The starting design is a 65-residue minibinder modelled with three strands and their adjoining loops against its target, a DUF3293 domain-containing protein from Alcaligenaceae. All structures and binding outcomes here are predictions, with no experimental measurements behind them.

Target sequence: MANVIKQSVLQAYRQAEYTIYSTPPCVLKIGQASTCLLQIYTQYGVDCAAFMTAFNPLGRQFSLAENAGFQERLLDQLQRCGKSVLHAGGIDPDHVWPVEDSVLVPGLGLGQASELGREYDQNAIVWCGPDAVPQLVLLR

Starting binder sequence: SRVRRILYKKLPKIKRFLKKNKGKYSVAFLDNLTVVRYGADDYRIYLDGERVSEEDLEELRRKLR

Target residues are labelled as such throughout, and all others belong to the binder. On the binder's second and third strands, T34, V36 and Y46 gather around target Y21, while R44 forms a salt bridge with target D101. On the first strand, V27 meets target I91, and F29 meets target T19 and P25. From the loops, Y25 lies along target H95, W97 and P98, and Y38 and D42 reach target L64. Each mutant is made from, and compared with, the best design so far, called the parent.

The first mutant combines T34M and Y46W, at strand positions that both touch target Y21, with Y46 also meeting target H87. When these mutations are introduced, predicted binding is greatly weakened. No reliable bound arrangement emerges. Two larger side chains may crowd target Y21, though their effects cannot be separated.

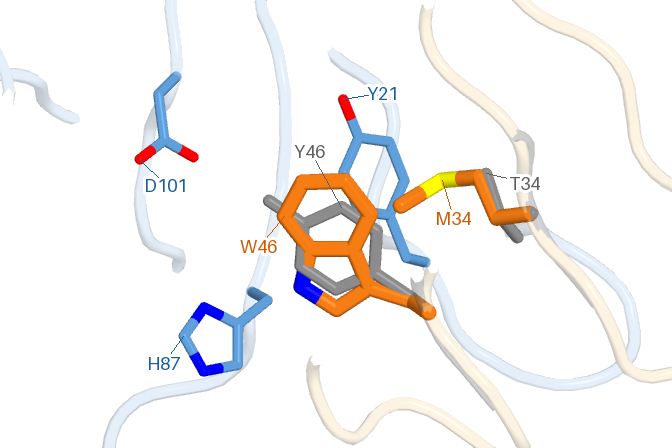
T34M and Y46W laid onto the parent's pose near target Y21, H87 and D101, with old side chains gray, new ones orange and target residues blue. These views use one predicted model apiece and draw its polar contacts as dashes; the text counts only contacts that most of the models share.

Y25K and Y38V replace two loop tyrosines, the first lying along target H95, W97 and P98, the second against target L64 and V99. This mutant is predicted to bind much like the parent, which is retained. K25 touches only target H95, V38 touches only target L64, and D42 loses its contact. New contacts from N32 and D48 to target T23 may offset these losses.

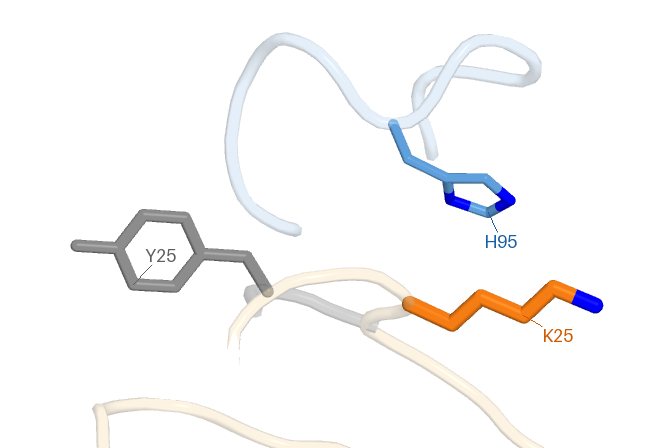
Y25K beside target H95, with the parent laid onto the mutant's pose.

T34V removes a hydroxyl beside target Y21, and Y38N puts a small amide in place of the ring on target L64 and V99. If the binder is mutated this way, it is expected to bind more strongly, and the mutant becomes the parent. V34 stays on target Y21, while N38 touches target P98 and V99 and hydrogen-bonds to the latter's backbone. That bond may contribute, as may added packing of Y25 on target V96 and V27 on target V99.

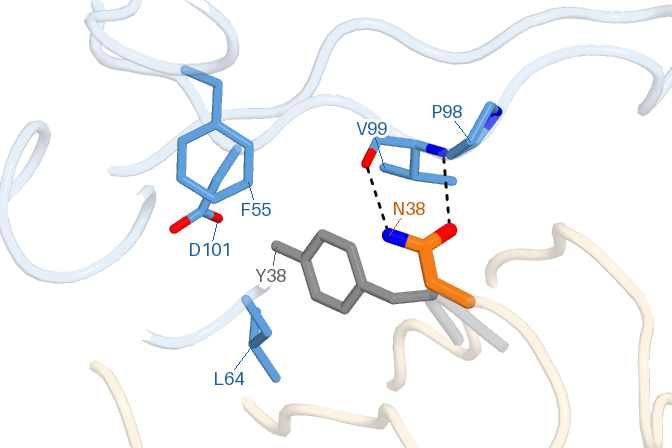
Y38N among target F55, L64, P98, V99 and D101.

V34T and N38Y reverse those mutations, accompanied by Y25S, along the target loop from H95 to P98, and F29H, against target T19 and P25. With all four introduced, predicted binding improves, and this mutant is carried forward. S25 now bonds to the backbone of target V99, Y38 rests on target L64 and hydrogen-bonds to target D101, and H29 keeps only target P25. Y46 loses a hydrogen bond to target D101, but N32 and D48 engage target T23, and G49 bonds backbone to backbone with target Y21. The gain plausibly comes from this broader polar network, with no single mutation isolated.

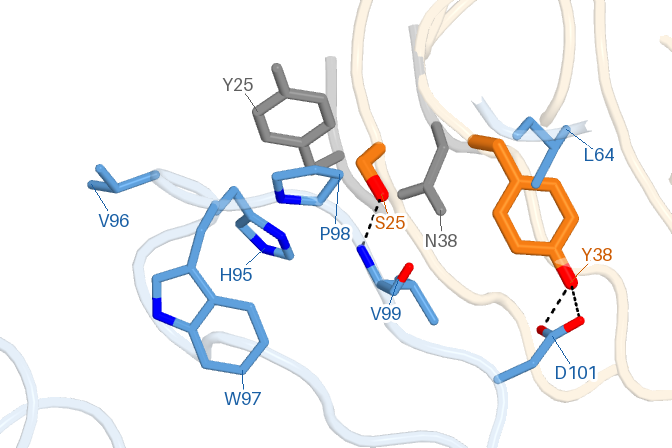
Y25S and N38Y with target L64, H95 through V99, and D101.

S25L changes the loop serine that meets target P98 and V99, and Y46V changes the strand tyrosine on target Y21 and H87. The mutant is predicted to bind far more loosely and is set aside. It cannot be placed on the target with confidence. Valine probably cannot span the surface that tyrosine covers, and leucine may fit poorly against the target loop.

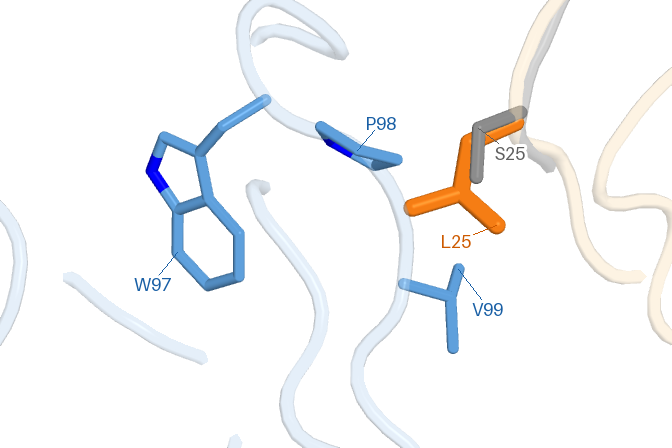
S25L laid onto the parent's pose beside target W97, P98 and V99.

D42E lengthens an acidic loop residue touching target L64, while L60V shortens a second-helix residue with no lasting target contact. So mutated, the binder is expected to bind about as strongly, and the parent stays. E42 still touches target L64, and V60 remains off the interface, consistent with two conservative substitutions.

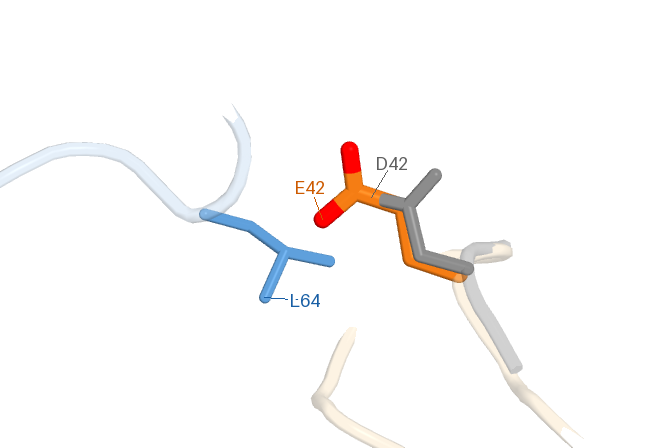
D42E next to target L64.

Y38W enlarges the ring that meets target L64 and D101, and R51T replaces a loop arginine salt-bridged to target E72. When both enter the parent, predicted binding is essentially unchanged, and neither is kept. W38 holds target L64 and hydrogen-bonds to the backbone of target V99, while T51 hydrogen-bonds to target H87. Each position trades one polar partner for another, which may explain the balance.

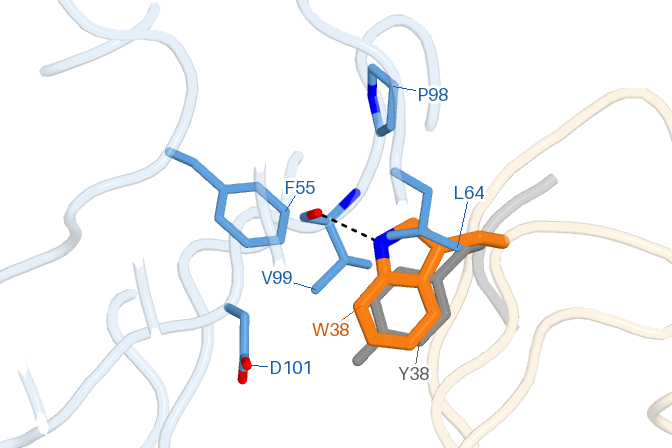
Y38W among target F55, L64, P98, V99 and D101.

S25H and R51I alter the serine bonded to the backbone of target V99 and the arginine paired with target E72. This pair gives looser predicted binding than the parent. H25 lies along target H95, W97 and P98, much as the original tyrosine does, without the bond to target V99, and I51 only grazes target H87. Either the missing bond or the missing salt bridge could account for the decline.

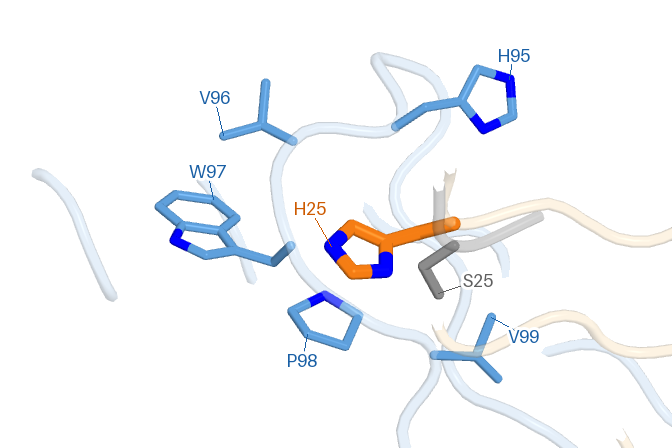
S25H along target H95, V96, W97, P98 and V99.

T34L and D42W add hydrophobic bulk where the parent touches target Y21 and L64, respectively. If the binder carries both, it is expected to bind much less strongly. The modelled complex is too uncertain to assign contacts. Together with the T34M mutant, this suggests limited room beside target Y21, although both mutants also introduce a tryptophan that could be responsible.

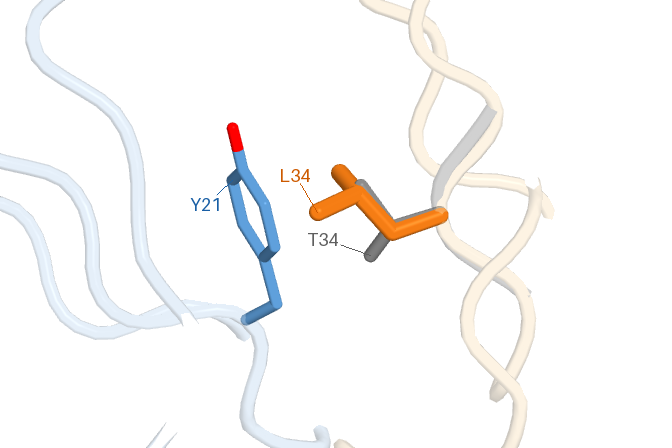
T34L laid onto the parent's pose at target Y21.

Y38F removes the hydroxyl from the tyrosine bonded to target D101, and R51S shortens the partner of target E72. Introducing them weakens predicted binding. F38 lies against target F55, L64 and D101 without a hydrogen bond, S51 bonds to target H87, and V36 loses target V99. Because the same exchange of partners at position 51 is tolerated alongside W38, the missing hydrogen bond at position 38 is a plausible cause.

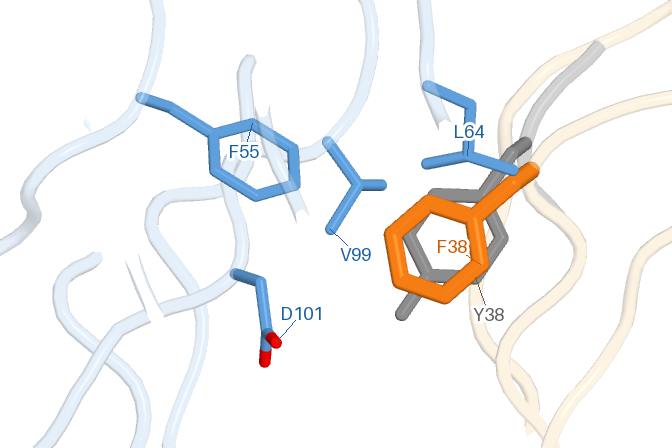
Y38F with target F55, L64, V99 and D101.

V36T places a hydroxyl in the strand residue touching target Y21 and V99, while D42Y puts a ring at the loop contact with target L64. The resulting binder is modelled as binding more loosely. T36 keeps target Y21 but loses target V99, and Y42 still meets target L64. Elsewhere, Y38 no longer packs against target D101, and R51 gains target H87. A polar group may suit the nonpolar contact at position 36 poorly, though Y42 could also disturb its loop.

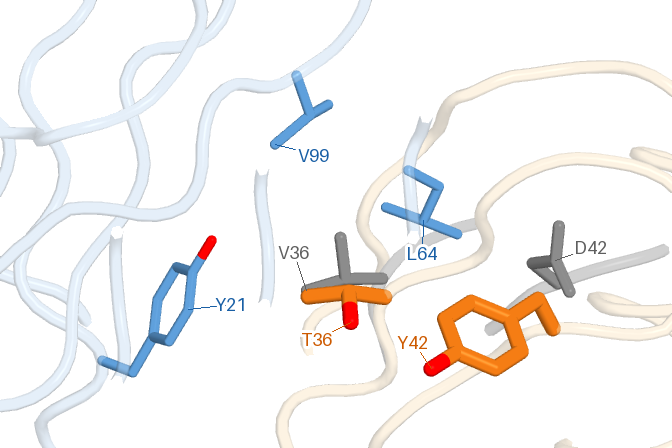
V36T and D42Y near target Y21, L64 and V99.

K10L changes a first-helix lysine with no persistent target contact, and R37F changes a second-strand arginine that only brushes target V99. With these mutations, the binder is expected to bind more strongly, and it becomes the parent. L10 stays off the interface and F37 is just as marginal as the arginine, so the contacts do not explain the gain. Better packing within the binder or its reduced positive charge might contribute.

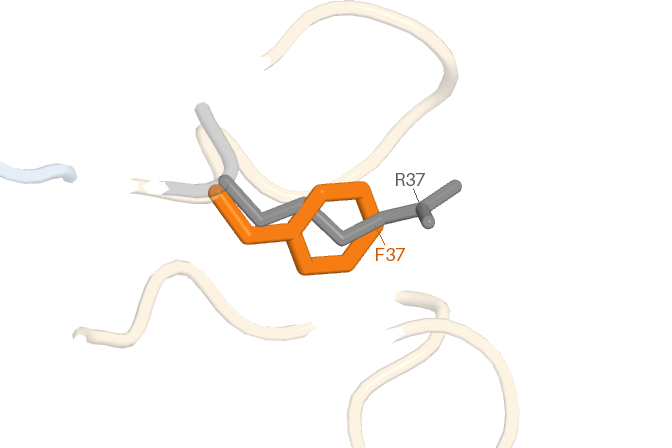
R37F, with no target residue near enough to be drawn.

S26R, Y38L, R44M and G49K come together in the next mutant. In the parent, S26 skims target H95 and V99, Y38 and R44 both engage target D101, and G49 bonds to the backbone of target Y21. When the four are introduced, predicted binding falls sharply, and no dependable complex is obtained. Removing both polar partners of target D101 is a likely cost, and lysine may not support the loop shape that glycine allows.

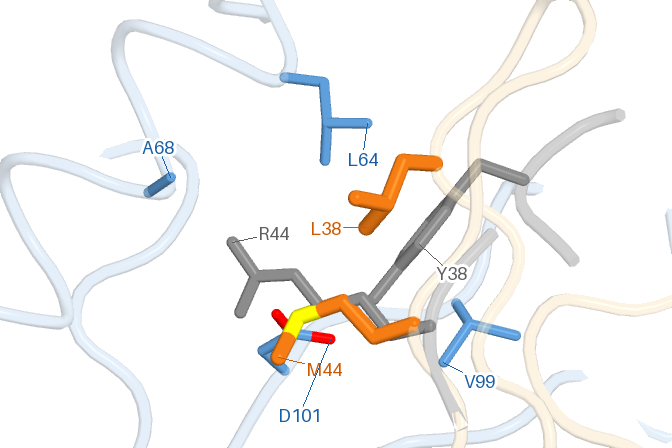
Y38L and R44M laid onto the parent's pose with target L64, A68, V99 and D101.

N32R lengthens the loop residue resting on target T23, and Y38F again alters the tyrosine on target L64 and D101. This mutant is predicted to bind more loosely than the parent. R32 scarcely reaches target T23, and F38 touches target L64 and V99 but leaves target D101. The result again suggests that the tyrosine hydroxyl is useful, although Y38F is not tested alone.

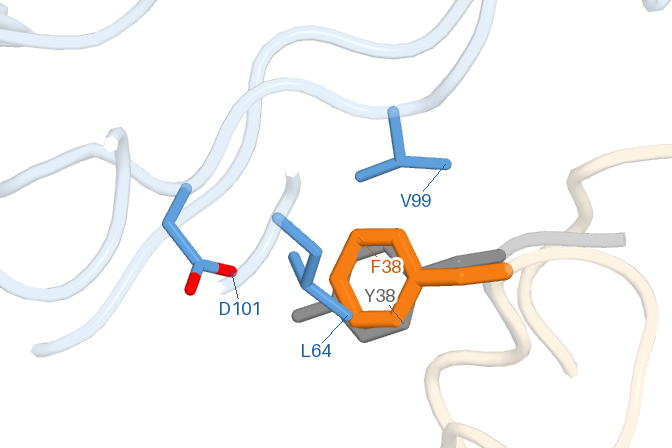
Y38F beside target L64, V99 and D101.

D42G removes the side chain touching target L64, and R51D reverses the charge facing target E72. If both are made, the binder is expected to bind less strongly. G42 has no stable contact, although D41 takes over at target L64, and D51 makes only a glancing contact with target H87. An acid in place of the salt-bridging arginine is probably unfavorable, and glycine may loosen its loop.

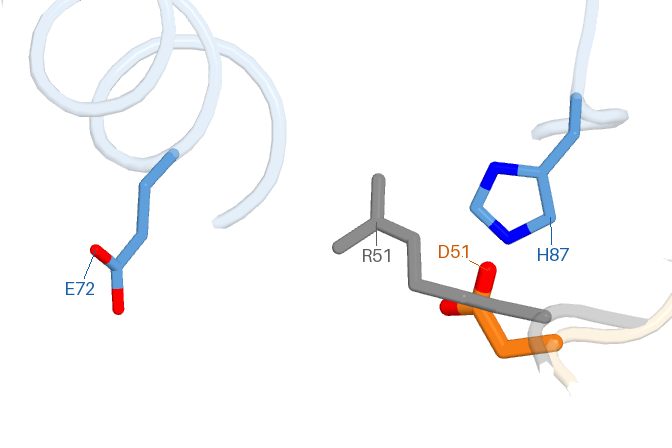
R51D near target E72 and H87.

Y46G deletes the ring on target Y21 and H87, and R51T replaces the arginine paired with target E72. Their introduction greatly weakens predicted binding and leaves the binder's placement unresolved. Since R51T is tolerated in an earlier combination, Y46G is the likelier cause. Glycine offers no aromatic surface and also tends to destabilize strands.

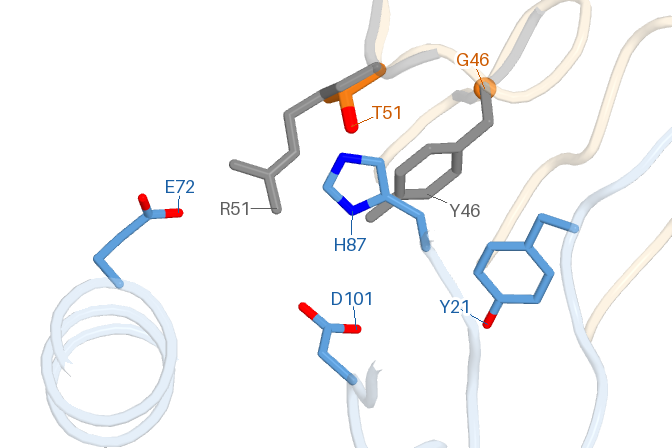
Y46G and R51T laid onto the parent's pose with target Y21, E72, H87 and D101.

K24I changes a loop lysine lying against target H95, and Y38V shrinks the residue on target L64 and D101. The mutant binds far more loosely in the prediction, with no trustworthy geometry to inspect. Y38V is tolerated alongside Y25K in the starting design, so either K24I is costly or this parent depends more on Y38, which now bonds to target D101.

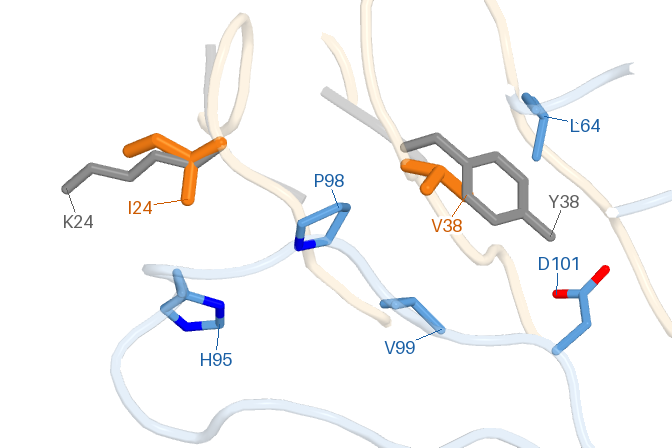
K24I and Y38V laid onto the parent's pose with target L64, H95, P98, V99 and D101.

T34S trims a methyl group beside target Y21, and D48I replaces the loop aspartate hydrogen-bonded to target T23. Mutated in this way, the binder is expected to bind less strongly. S34 still touches target Y21, but I48 only skims target Y21 and T23. The lost hydrogen bond and the smaller side chain at position 34 may outweigh a new salt bridge from R51 to target D101.

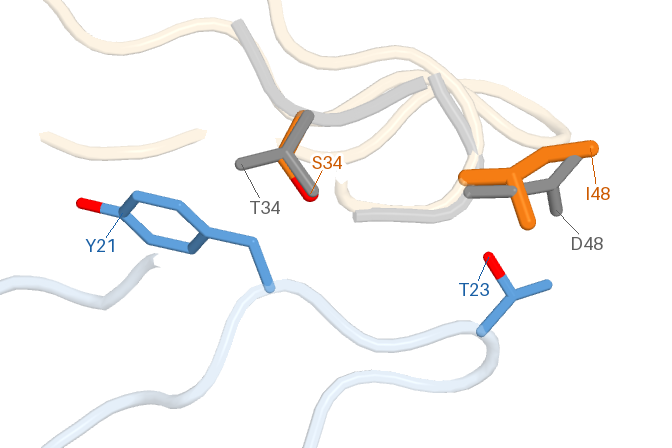
T34S and D48I beside target Y21 and T23.

H29E, Y38V, Y46H and R51K alter, in order, the contacts with target P25, target L64 and D101, target Y21 and H87, and target E72. When they are introduced into the parent, predicted binding is much weaker. No credible binding mode is found, so the cause remains open, though the loss of both interface tyrosines is a reasonable suspect.

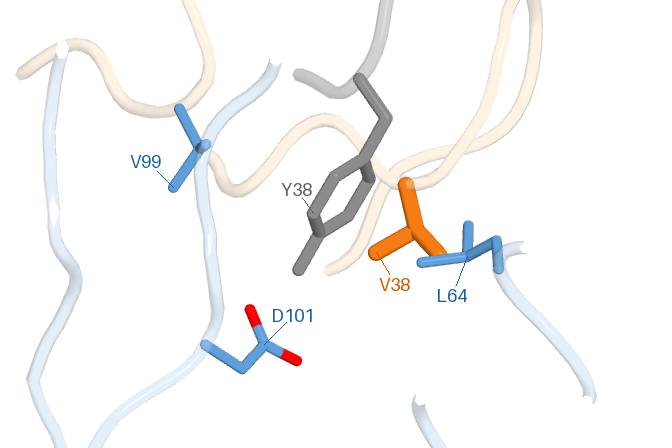
Y38V laid onto the parent's pose near target L64, V99 and D101.

The best design overall is the parent produced by K10L and R37F, which also retains Y25S and F29H. Positions 34 and 38 have returned to their starting residues. It is predicted to bind far better than the starting design, and its interface is modelled with confidence.

Final binder sequence: SRVRRILYKLLPKIKRFLKKNKGKSSVAHLDNLTVVFYGADDYRIYLDGERVSEEDLEELRRKLR

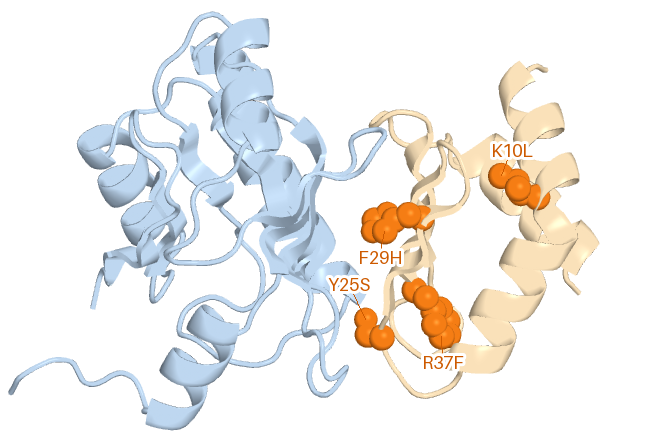
The whole final complex, with the target pale blue, the binder pale orange and side chains that differ from the start shown as orange spheres.

For this target, the predictions favor a strand surface packed around target Y21 and bordered by polar contacts, although each positional preference is inferred from combined mutations. The center calls for a compact, branched threonine or valine at position 34, valine at 36, and tyrosine at 46 to span target Y21 and H87, with V27 covering target I91 and V99. Position 38 does best with a side chain that can hydrogen-bond, such as the tyrosine that touches target L64 and joins R44 at target D101. Around the edge, the favored design has K24 on target H95, a small serine at 25 bonded to the backbone of target V99, H29 on target P25, N32 and D48 at target T23, G49 against the backbone of target Y21, and R51 opposite target E72. Hydrophobic residues at 10 and 37 are favored as a pair despite making little target contact. The predictions argue against long side chains at 34, replacing Y46, bulky rings at 42, an acid at 51, and removing the partners of target D101, T23 or E72 without supplying another polar contact.